# Fitting a helical minibinder to a charged and nonpolar surface

This site asks a binder to cover nonpolar side chains without stranding the charges around them. The target, a helix-turn-helix DNA binding domain protein from Actinomycetes, presents leucine, valine and alanine alongside arginines and acidic residues. Burying hydrocarbon is generally favorable, but taking water away from a charge is costly unless a polar partner replaces it.

Target sequence: MSEEFTTAVVERCRWARAHNQGHPLPSWSTAEQVAVALVLRDTDHLAAMGYTVEQAADRVCAETQLSAFGLTGWLNDTRAAVRDGEPG

Starting binder, 66 residues: SERKRLIKKAQIMVDQLQNLLIVLSYLVWKFKEKGGDPKIAKEAETHIKAAKDFVEKLIKFLKKIA

In silico complex, binder last:
């Protein structure tokens, strides 16, 4: 379940960077938009949704069942996966 | 070039430092939520903000010299 969420977030981050100037789509689920915005550093999108960065982090932990320490690894790995998929 | 590879490695390390600071902010938020002393939380938030600002400067510097 949490692996599916992470995979979806990486795929949507890559899509948003390629096709939507790094911004989530409003049609995605709340969890997906919040997670994608956190990963891509779209703090304006988070603010428009009423989320602080801390609340976004909390939502990711809820979706993935991670501790705060686990969240550090998740951010490092997810942002690396999105960066490595970048064409250049 | 080897110089560009070293700069890219440094950029990754500074990015990971930025990620750590996000999580540190989250931990302070959780500390407050669980009834932690607000004076301690405020002091931690001040230090974390200063660290985030410094890391932002490092990111800009590495981008400039890349």
């Amino acid at each position: 379940m949490s692996e599916e969420f992470t995979t979806a977030v990486v795929e949507r981050c890559r899509w948003a960077r390629a096709h939507n100037q790094g911004h989530p789509l409003p049609s995605w689920s709340t969890a997906e938009q919040v997670a994608v915005a956190l990963v891509l550093r779209d703090t304006d999108h988070l603010a428009a949704m009423g989320y602080t960065v801390e609340q976004a982090a909390d939502r990711v932990c809820a979706e993935t069942q991670l501790s705060a320490f686990g969240l550090t690894g998740w951010l490092n790995d997810t942002r690396a996966a999105v960066r490595d998929g970048e064409p250049g | 070039s080897e110089r560009k590879r070293l700069i890219k490695k440094a950029q990754i390390m500074v990015d990971q430092l930025q990620n750590l600071l996000i999580v540190l902010s989250y931990l302070v938020w959780k500390f407050k939520e669980k009834g932690g002393d607000p004076k301690i939380a405020k002091e931690a938030e001040t230090h974390i903000k200063a660290a985030k600002d410094f890391v932002e400067k490092l990111i800009k510097f590495l981008k400039k010299i890349a």

All structures and binding effects here are computed predictions, with no experimental measurement behind them. Each trial makes one or more swaps in the reference, the best binder so far.

## Trial 1: M13R/Q16Y

In the binder's first helix, Met13 has no steady target contact, and Gln16 rests against target Asn76. Model output for M13R/Q16Y: improved binding, so the pair becomes the reference. Tyr16 still meets Asn76, and Arg13 finds no lasting partner. These contacts do not reveal which swap helps.

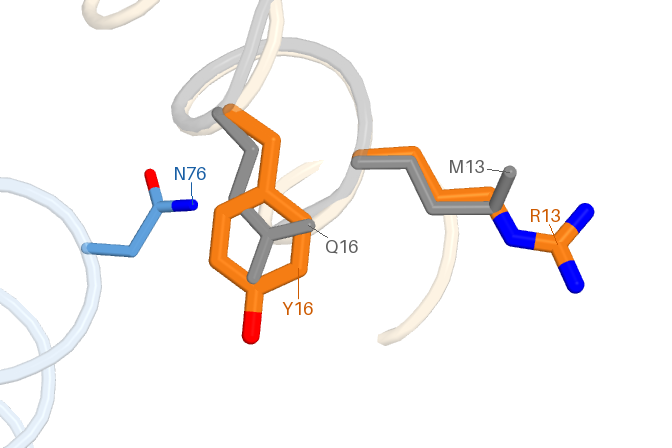
Q16Y and M13R with target Asn76, showing old side chains in gray, new ones in orange and target residues in blue. The close-ups each come from a single predicted structure, whose polar contacts are dashed; only those that persist from model to model count as bonds in the text.

## Trial 2: I12R/N19L

Binder Ile12 grazes target Arg83, while binder Asn19 lies against target Leu75 and Arg79 and hydrogen-bonds to Asn76 and Arg79. My read on the prediction for I12R/N19L: probably a loss in affinity. The reference stands. Leu19 keeps the packing but cannot make those hydrogen bonds, and Arg12 brings positive charge near Arg83. Binder Asp15 also loses its salt bridge to Arg83, and binder Ile22 leaves Leu75. Either swap could be responsible.

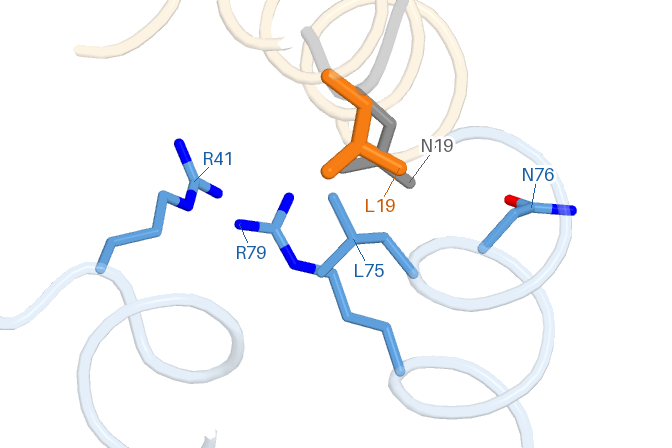
N19L with target Arg41, Leu75, Asn76 and Arg79.

## Trial 3: Y16Q

Binder Tyr16 leans on target Asn76. With Y16Q, the binder is expected to bind about as tightly, and the reference keeps tyrosine. Gln16 touches the same residue. This variant differs from the start only by M13R, suggesting that Arg13 supplies the gain in trial 1, though no direct contact explains it.

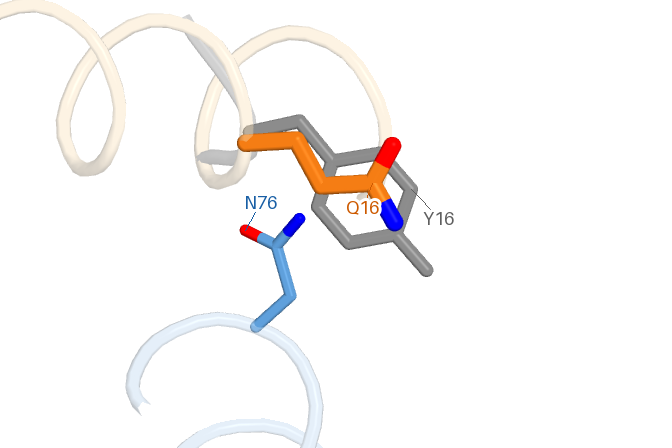
Y16Q beside target Asn76.

## Trial 4: I12E

Binder Ile12 makes only glancing contact with target Arg83. Model output for I12E: impaired binding, so isoleucine stays. Despite its opposite charge, Glu12 merely brushes Arg83 and forms no salt bridge. Binder Tyr16 picks up target Thr72, but binder Asn19 loses its hydrogen bond to target Asn76, which may account for the decline.

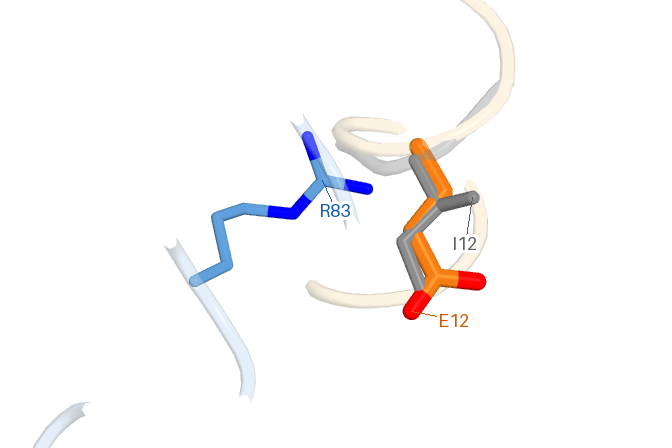
I12E beside target Arg83.

## Trial 5: D15S

Binder Asp15 forms salt bridges with target Arg41 and Arg83. My read on the modelled D15S variant: probably no real difference, and the reference is unchanged. Ser15 gives up the bridges and just reaches Arg83. In this background, the ion pairs may do little more than repay the cost of shedding water.

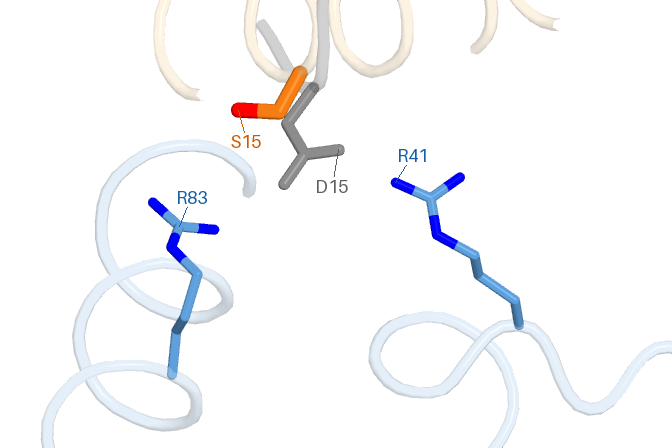
D15S with target Arg41 and Arg83.

## Trial 6: Y16Q/A44I

Binder Tyr16 contacts target Asn76, whereas Ala44, in the binder's second helix, has no steady target partner. With Y16Q/A44I, binding is expected to be about as tight, and neither swap is kept. Gln16 retains the Asn76 contact and Ile44 adds none, consistent with both being tolerated.

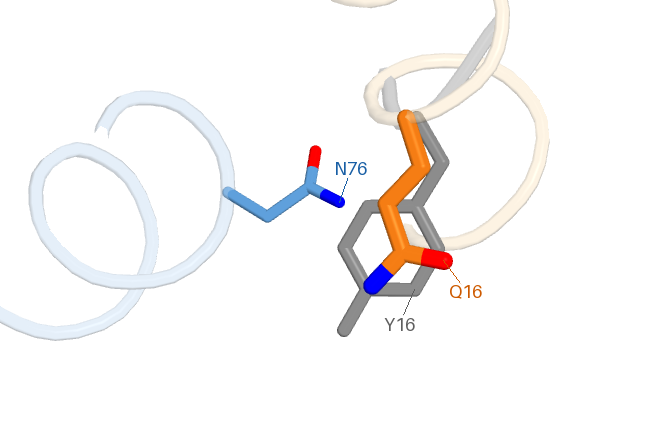
Y16Q next to target Asn76.

## Trial 7: W29A

Binder Trp29 lies across target Glu54, Gln55 and Asp58. Model output for W29A: improved binding, making this the new reference. Ala29 touches only Glu54. Farther along the helix, binder Asp15 gains packing and a salt bridge with target Arg79, and binder Asn19 trades its hydrogen bond to Arg79 for one to target Arg41. Removing a bulky ring from a polar, acidic patch plausibly lets the whole helix settle differently.

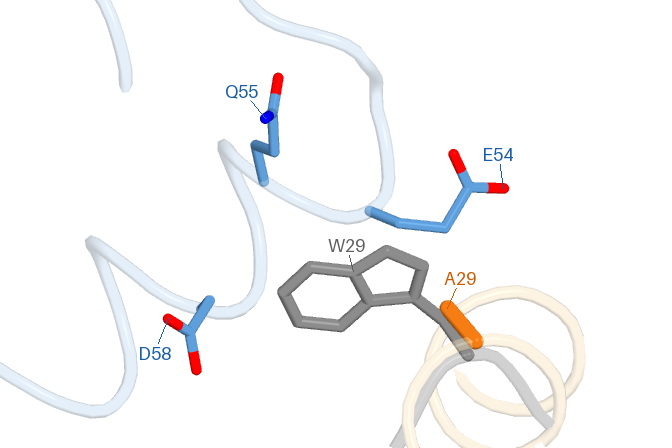
W29A with target Glu54, Gln55 and Asp58.

## Trial 8: Y16G/K30H

Binder Tyr16 rests on target Asn76, and binder Lys30 forms a salt bridge with target Asp58. My read on the prediction for Y16G/K30H: probably a large loss in affinity. Both swaps are dropped. The binder can no longer be placed reliably. Glycine tends to destabilize helices, and the shorter, mostly neutral histidine is a poor substitute in a salt bridge, so either could contribute.

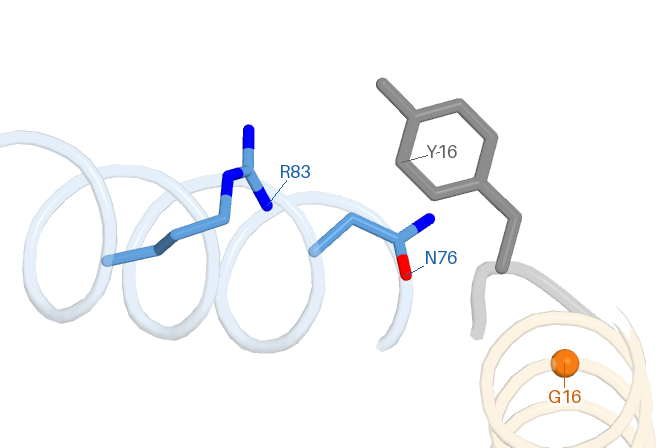
Y16G with target Asn76 and Arg83.

## Trial 9: K52Q

Lys52, in the binder's second helix, makes no sustained target contact. With K52Q, the binder is expected to bind far less tightly, so lysine stays. No dependable bound arrangement emerges, and the contacts offer no explanation. An effect on the binder's fold or overall charge is possible.

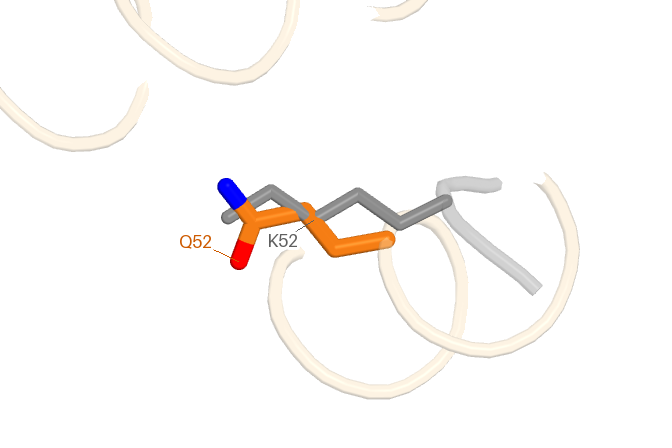
K52Q, with no target residue near enough to draw.

## Trial 10: D15W

Binder Asp15 now pairs with target Arg41, Arg79 and Arg83 and also packs against Arg79. Model output for D15W: severely impaired binding. The reference holds. The variant's placement is uncertain, but tryptophan probably crowds the arginines while removing their countercharge. The serine tolerated earlier is much smaller, and that trial precedes the Arg79 bridge.

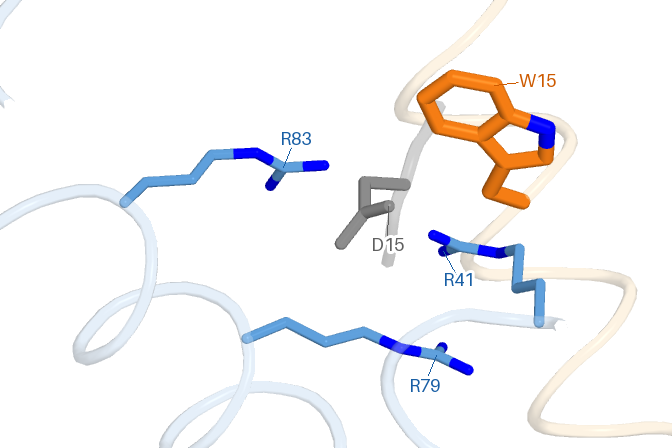
D15W with target Arg41, Arg79 and Arg83.

## Trial 11: Y16Q

Binder Tyr16 still sits against target Asn76, now in a design carrying Ala29. My read on the computed result for Y16Q: probably a gain in affinity, and Gln16 enters the reference. It too packs against Asn76, so the contacts leave the gain unexplained. Since the same swap is neutral alongside Trp29, the preference may depend on how the helix sits.

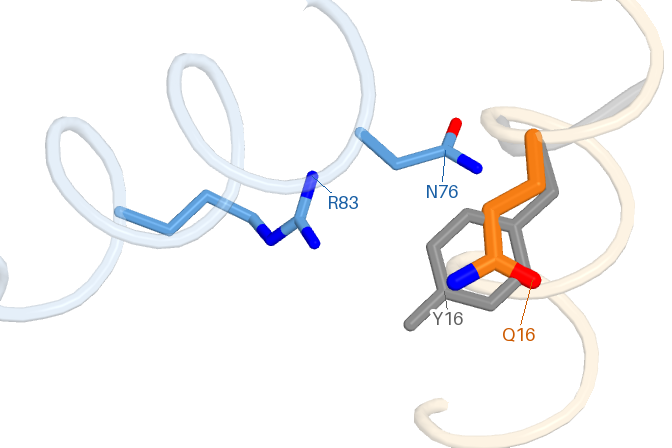
Y16Q with target Asn76 and Arg83.

## Trial 12: A29Y/E43Q

Binder Ala29 touches target Glu54, while Glu43, in the binder's second helix, has no regular target contact. With A29Y/E43Q, binding is expected to be much weaker, and neither swap carries forward. Gln43 finds no partner, but Tyr29 spreads over target Glu54, Gln55 and Asp58, like the earlier tryptophan. Binder Asp15 loses its hold on target Arg79 and its backbone hydrogen bond with target Arg41, while binder Asn19 bonds to Arg79 again. This partial reversal of trial 7 points toward bulk at position 29, although E43Q cannot be excluded.

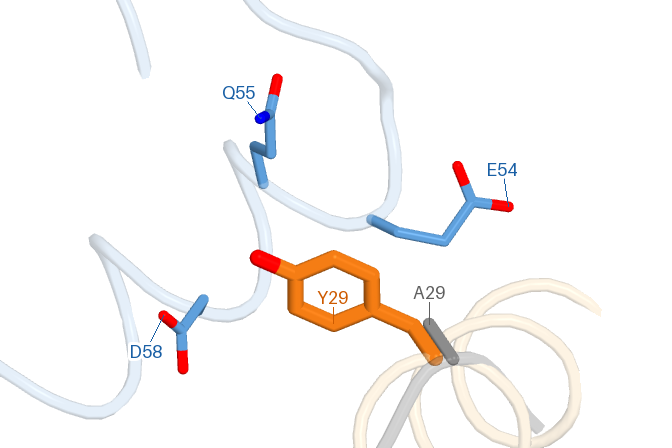
A29Y with target Glu54, Gln55 and Asp58.

## Trial 13: I12W

Binder Ile12 lightly brushes target Arg83. Model output for I12W: greatly impaired binding, leaving the reference in place. The complex is too uncertain to yield contacts. A large, rigid ring may fit poorly here, even though isoleucine itself touches so little of the target.

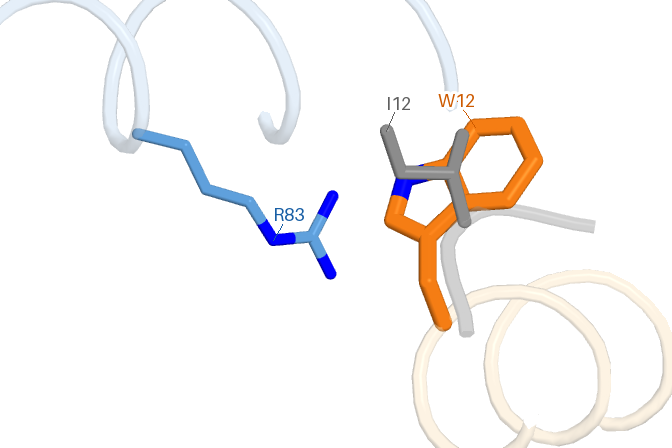
I12W beside target Arg83.

## Trial 14: D15Q

Binder Asp15 bridges target Arg41, Arg79 and Arg83, with packing against Arg79 and a backbone hydrogen bond to Arg41. My read on the prediction for D15Q: probably a large loss in affinity, so aspartate stays. Gln15 manages only a hydrogen bond to Arg83. Binder Asn19 shifts from Arg41 to Arg79, and binder Ile22 loses target Leu38. Given the neutral serine result alongside Trp29, the negative charge seems to matter mainly once Ala29 is present.

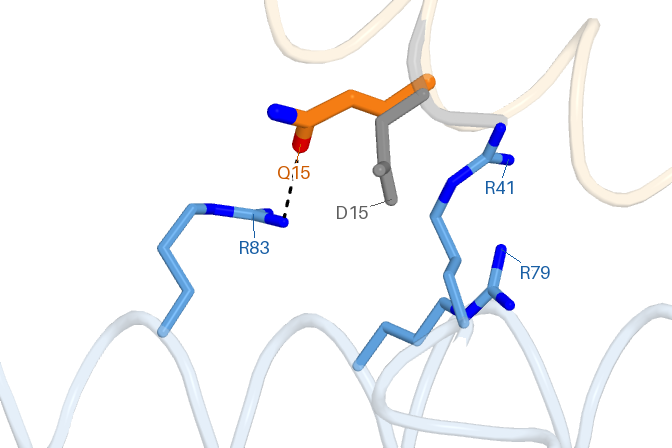
D15Q with target Arg41, Arg79 and Arg83.

## Trial 15: I22D

Binder Ile22 nestles against target Leu38 and Val53. With I22D, the binder is expected to bind far more weakly, and the swap is discarded. There is no trustworthy bound structure to inspect. The likely penalty is pushing a carboxylate against hydrocarbon that cannot replace its surrounding water.

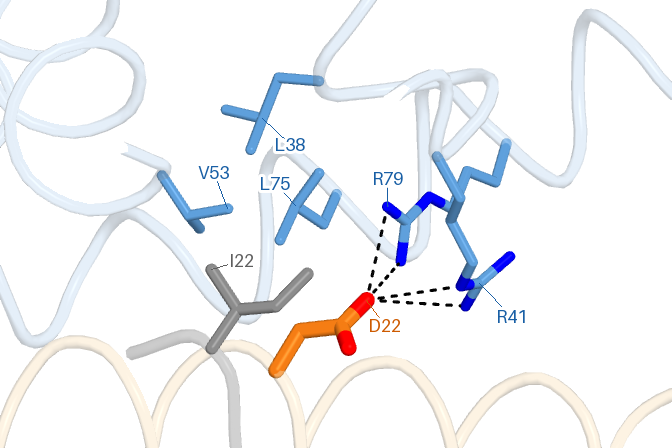
I22D with target Leu38, Arg41, Val53, Leu75 and Arg79.

## Trial 16: L20Y

Binder Leu20 packs against target Thr72. Model output for L20Y: strongly impaired binding, so leucine remains. Although larger, Tyr20 only skims Thr72. Its flat ring may fail to fit where branched leucine does, but this small contact change hardly explains so large a drop.

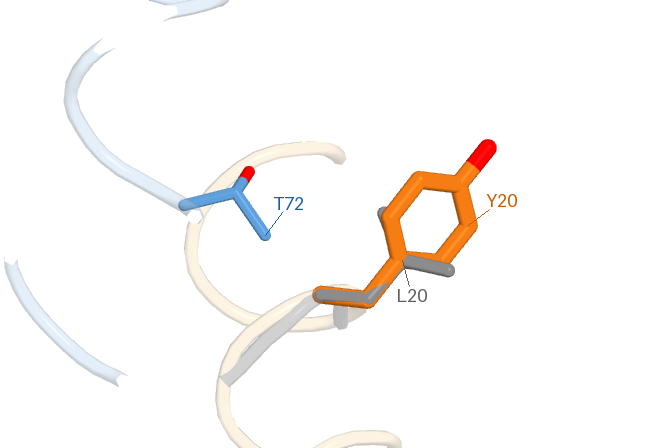
L20Y beside target Thr72.

## Trial 17: S25H

Binder Ser25 sits against target Glu54. My read on the modelled S25H variant: probably a loss in affinity, and the reference keeps serine. His25 retains the packing and adds a hydrogen bond to Glu54, but binder Ile22 comes away from target Leu38 and Val53. The new bond apparently fails to compensate for that lost nonpolar contact.

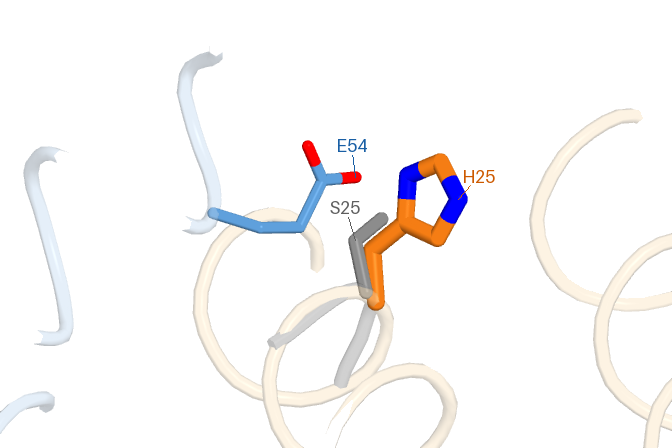
S25H beside target Glu54.

## Trial 18: K4E

Lys4, early in the binder's first helix, has no persistent target contact. With K4E, the binder is expected to bind less tightly, so the swap is set aside. Glu4 also lacks a partner, and binder Ile12 packs more firmly against target Arg83. Neither observation explains the loss, which might reflect longer-range electrostatics.

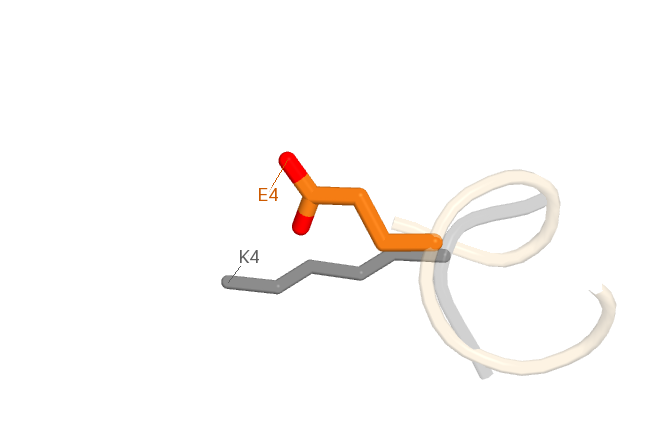
K4E, with no target residue close enough to show.

## Trial 19: I12M/Y26N

Binder Ile12 grazes target Arg83. Binder Tyr26 covers target Ala57, Asp58, Cys61 and Ala68 and hydrogen-bonds to Asp58. Model output for I12M/Y26N: severely impaired binding, and the reference stands. No reliable placement is found. Asparagine is probably too short to reproduce tyrosine's broad contact, but position 12 is also sensitive, so the effects cannot be separated.

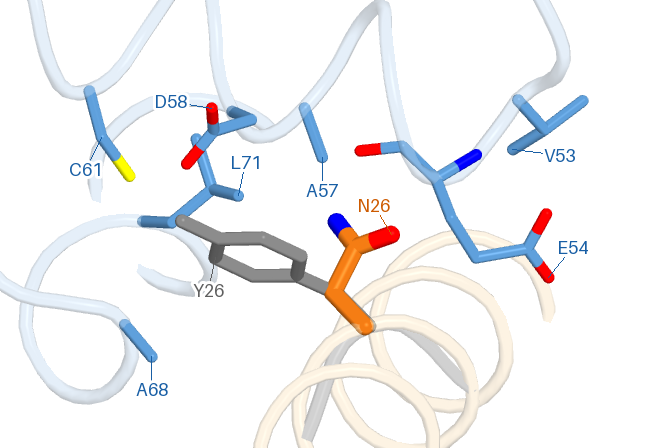
Y26N laid onto the reference's pose, with target Val53, Glu54, Ala57, Asp58, Cys61, Ala68 and Leu71.

## The resulting design

The best design overall is the reference from trial 11. It differs from the start by M13R/W29A and is predicted to bind far better, with a confidently modelled interface.

Final sequence: SERKRLIKKAQIRVDQLQNLLIVLSYLVAKFKEKGGDPKIAKEAETHIKAAKDFVEKLIKFLKKIA

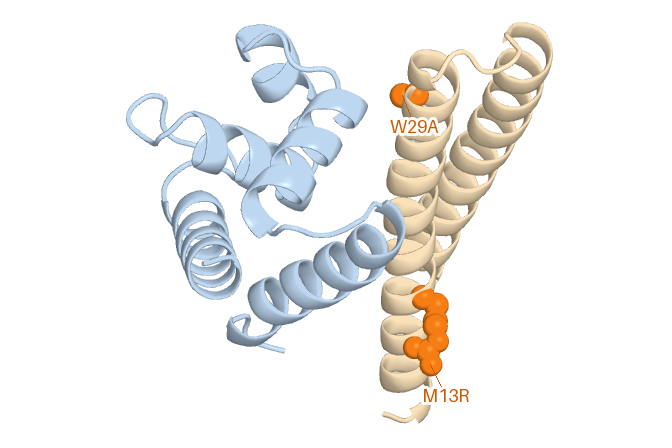
The whole final complex, with the target in pale blue, the binder in pale orange and the M13R and W29A side chains as orange spheres.

## What this target wants

The predictions favor an interface carried by the binder's first helix, with charged ends and a nonpolar middle. At one end, Asp15 supplies a carboxylate to target Arg41, Arg79 and Arg83. Binder amides sit nearby: Asn19 hydrogen-bonds to target Arg41 and Asn76, while Gln16 rests on that asparagine and Gln18 on that arginine.

In the middle, the favored design uses aliphatic side chains. Binder Leu20 meets target Thr72, and binder Ile22 meets target Leu38 and Val53. Binder Val23 and Leu27, neither varied here, extend the packing over target Leu71, Thr72 and Ala68.

At the other end, binder Tyr26 offers a ring for packing and a hydrogen bond to target Asp58, which also pairs with binder Lys30. Tyr26 and Lys30 are tested only in double swaps, so their individual worth is uncertain. Small side chains are favored at binder positions 25 and 29, opposite target Glu54.

The predictions argue against large rings at binder positions 12, 15, 20, 25 and 29, a carboxylate at 12 or 22, and removing the charge at 15 once Ala29 is in place. They also favor keeping binder Lys4, Arg13 and Lys52, even though none steadily touches the target.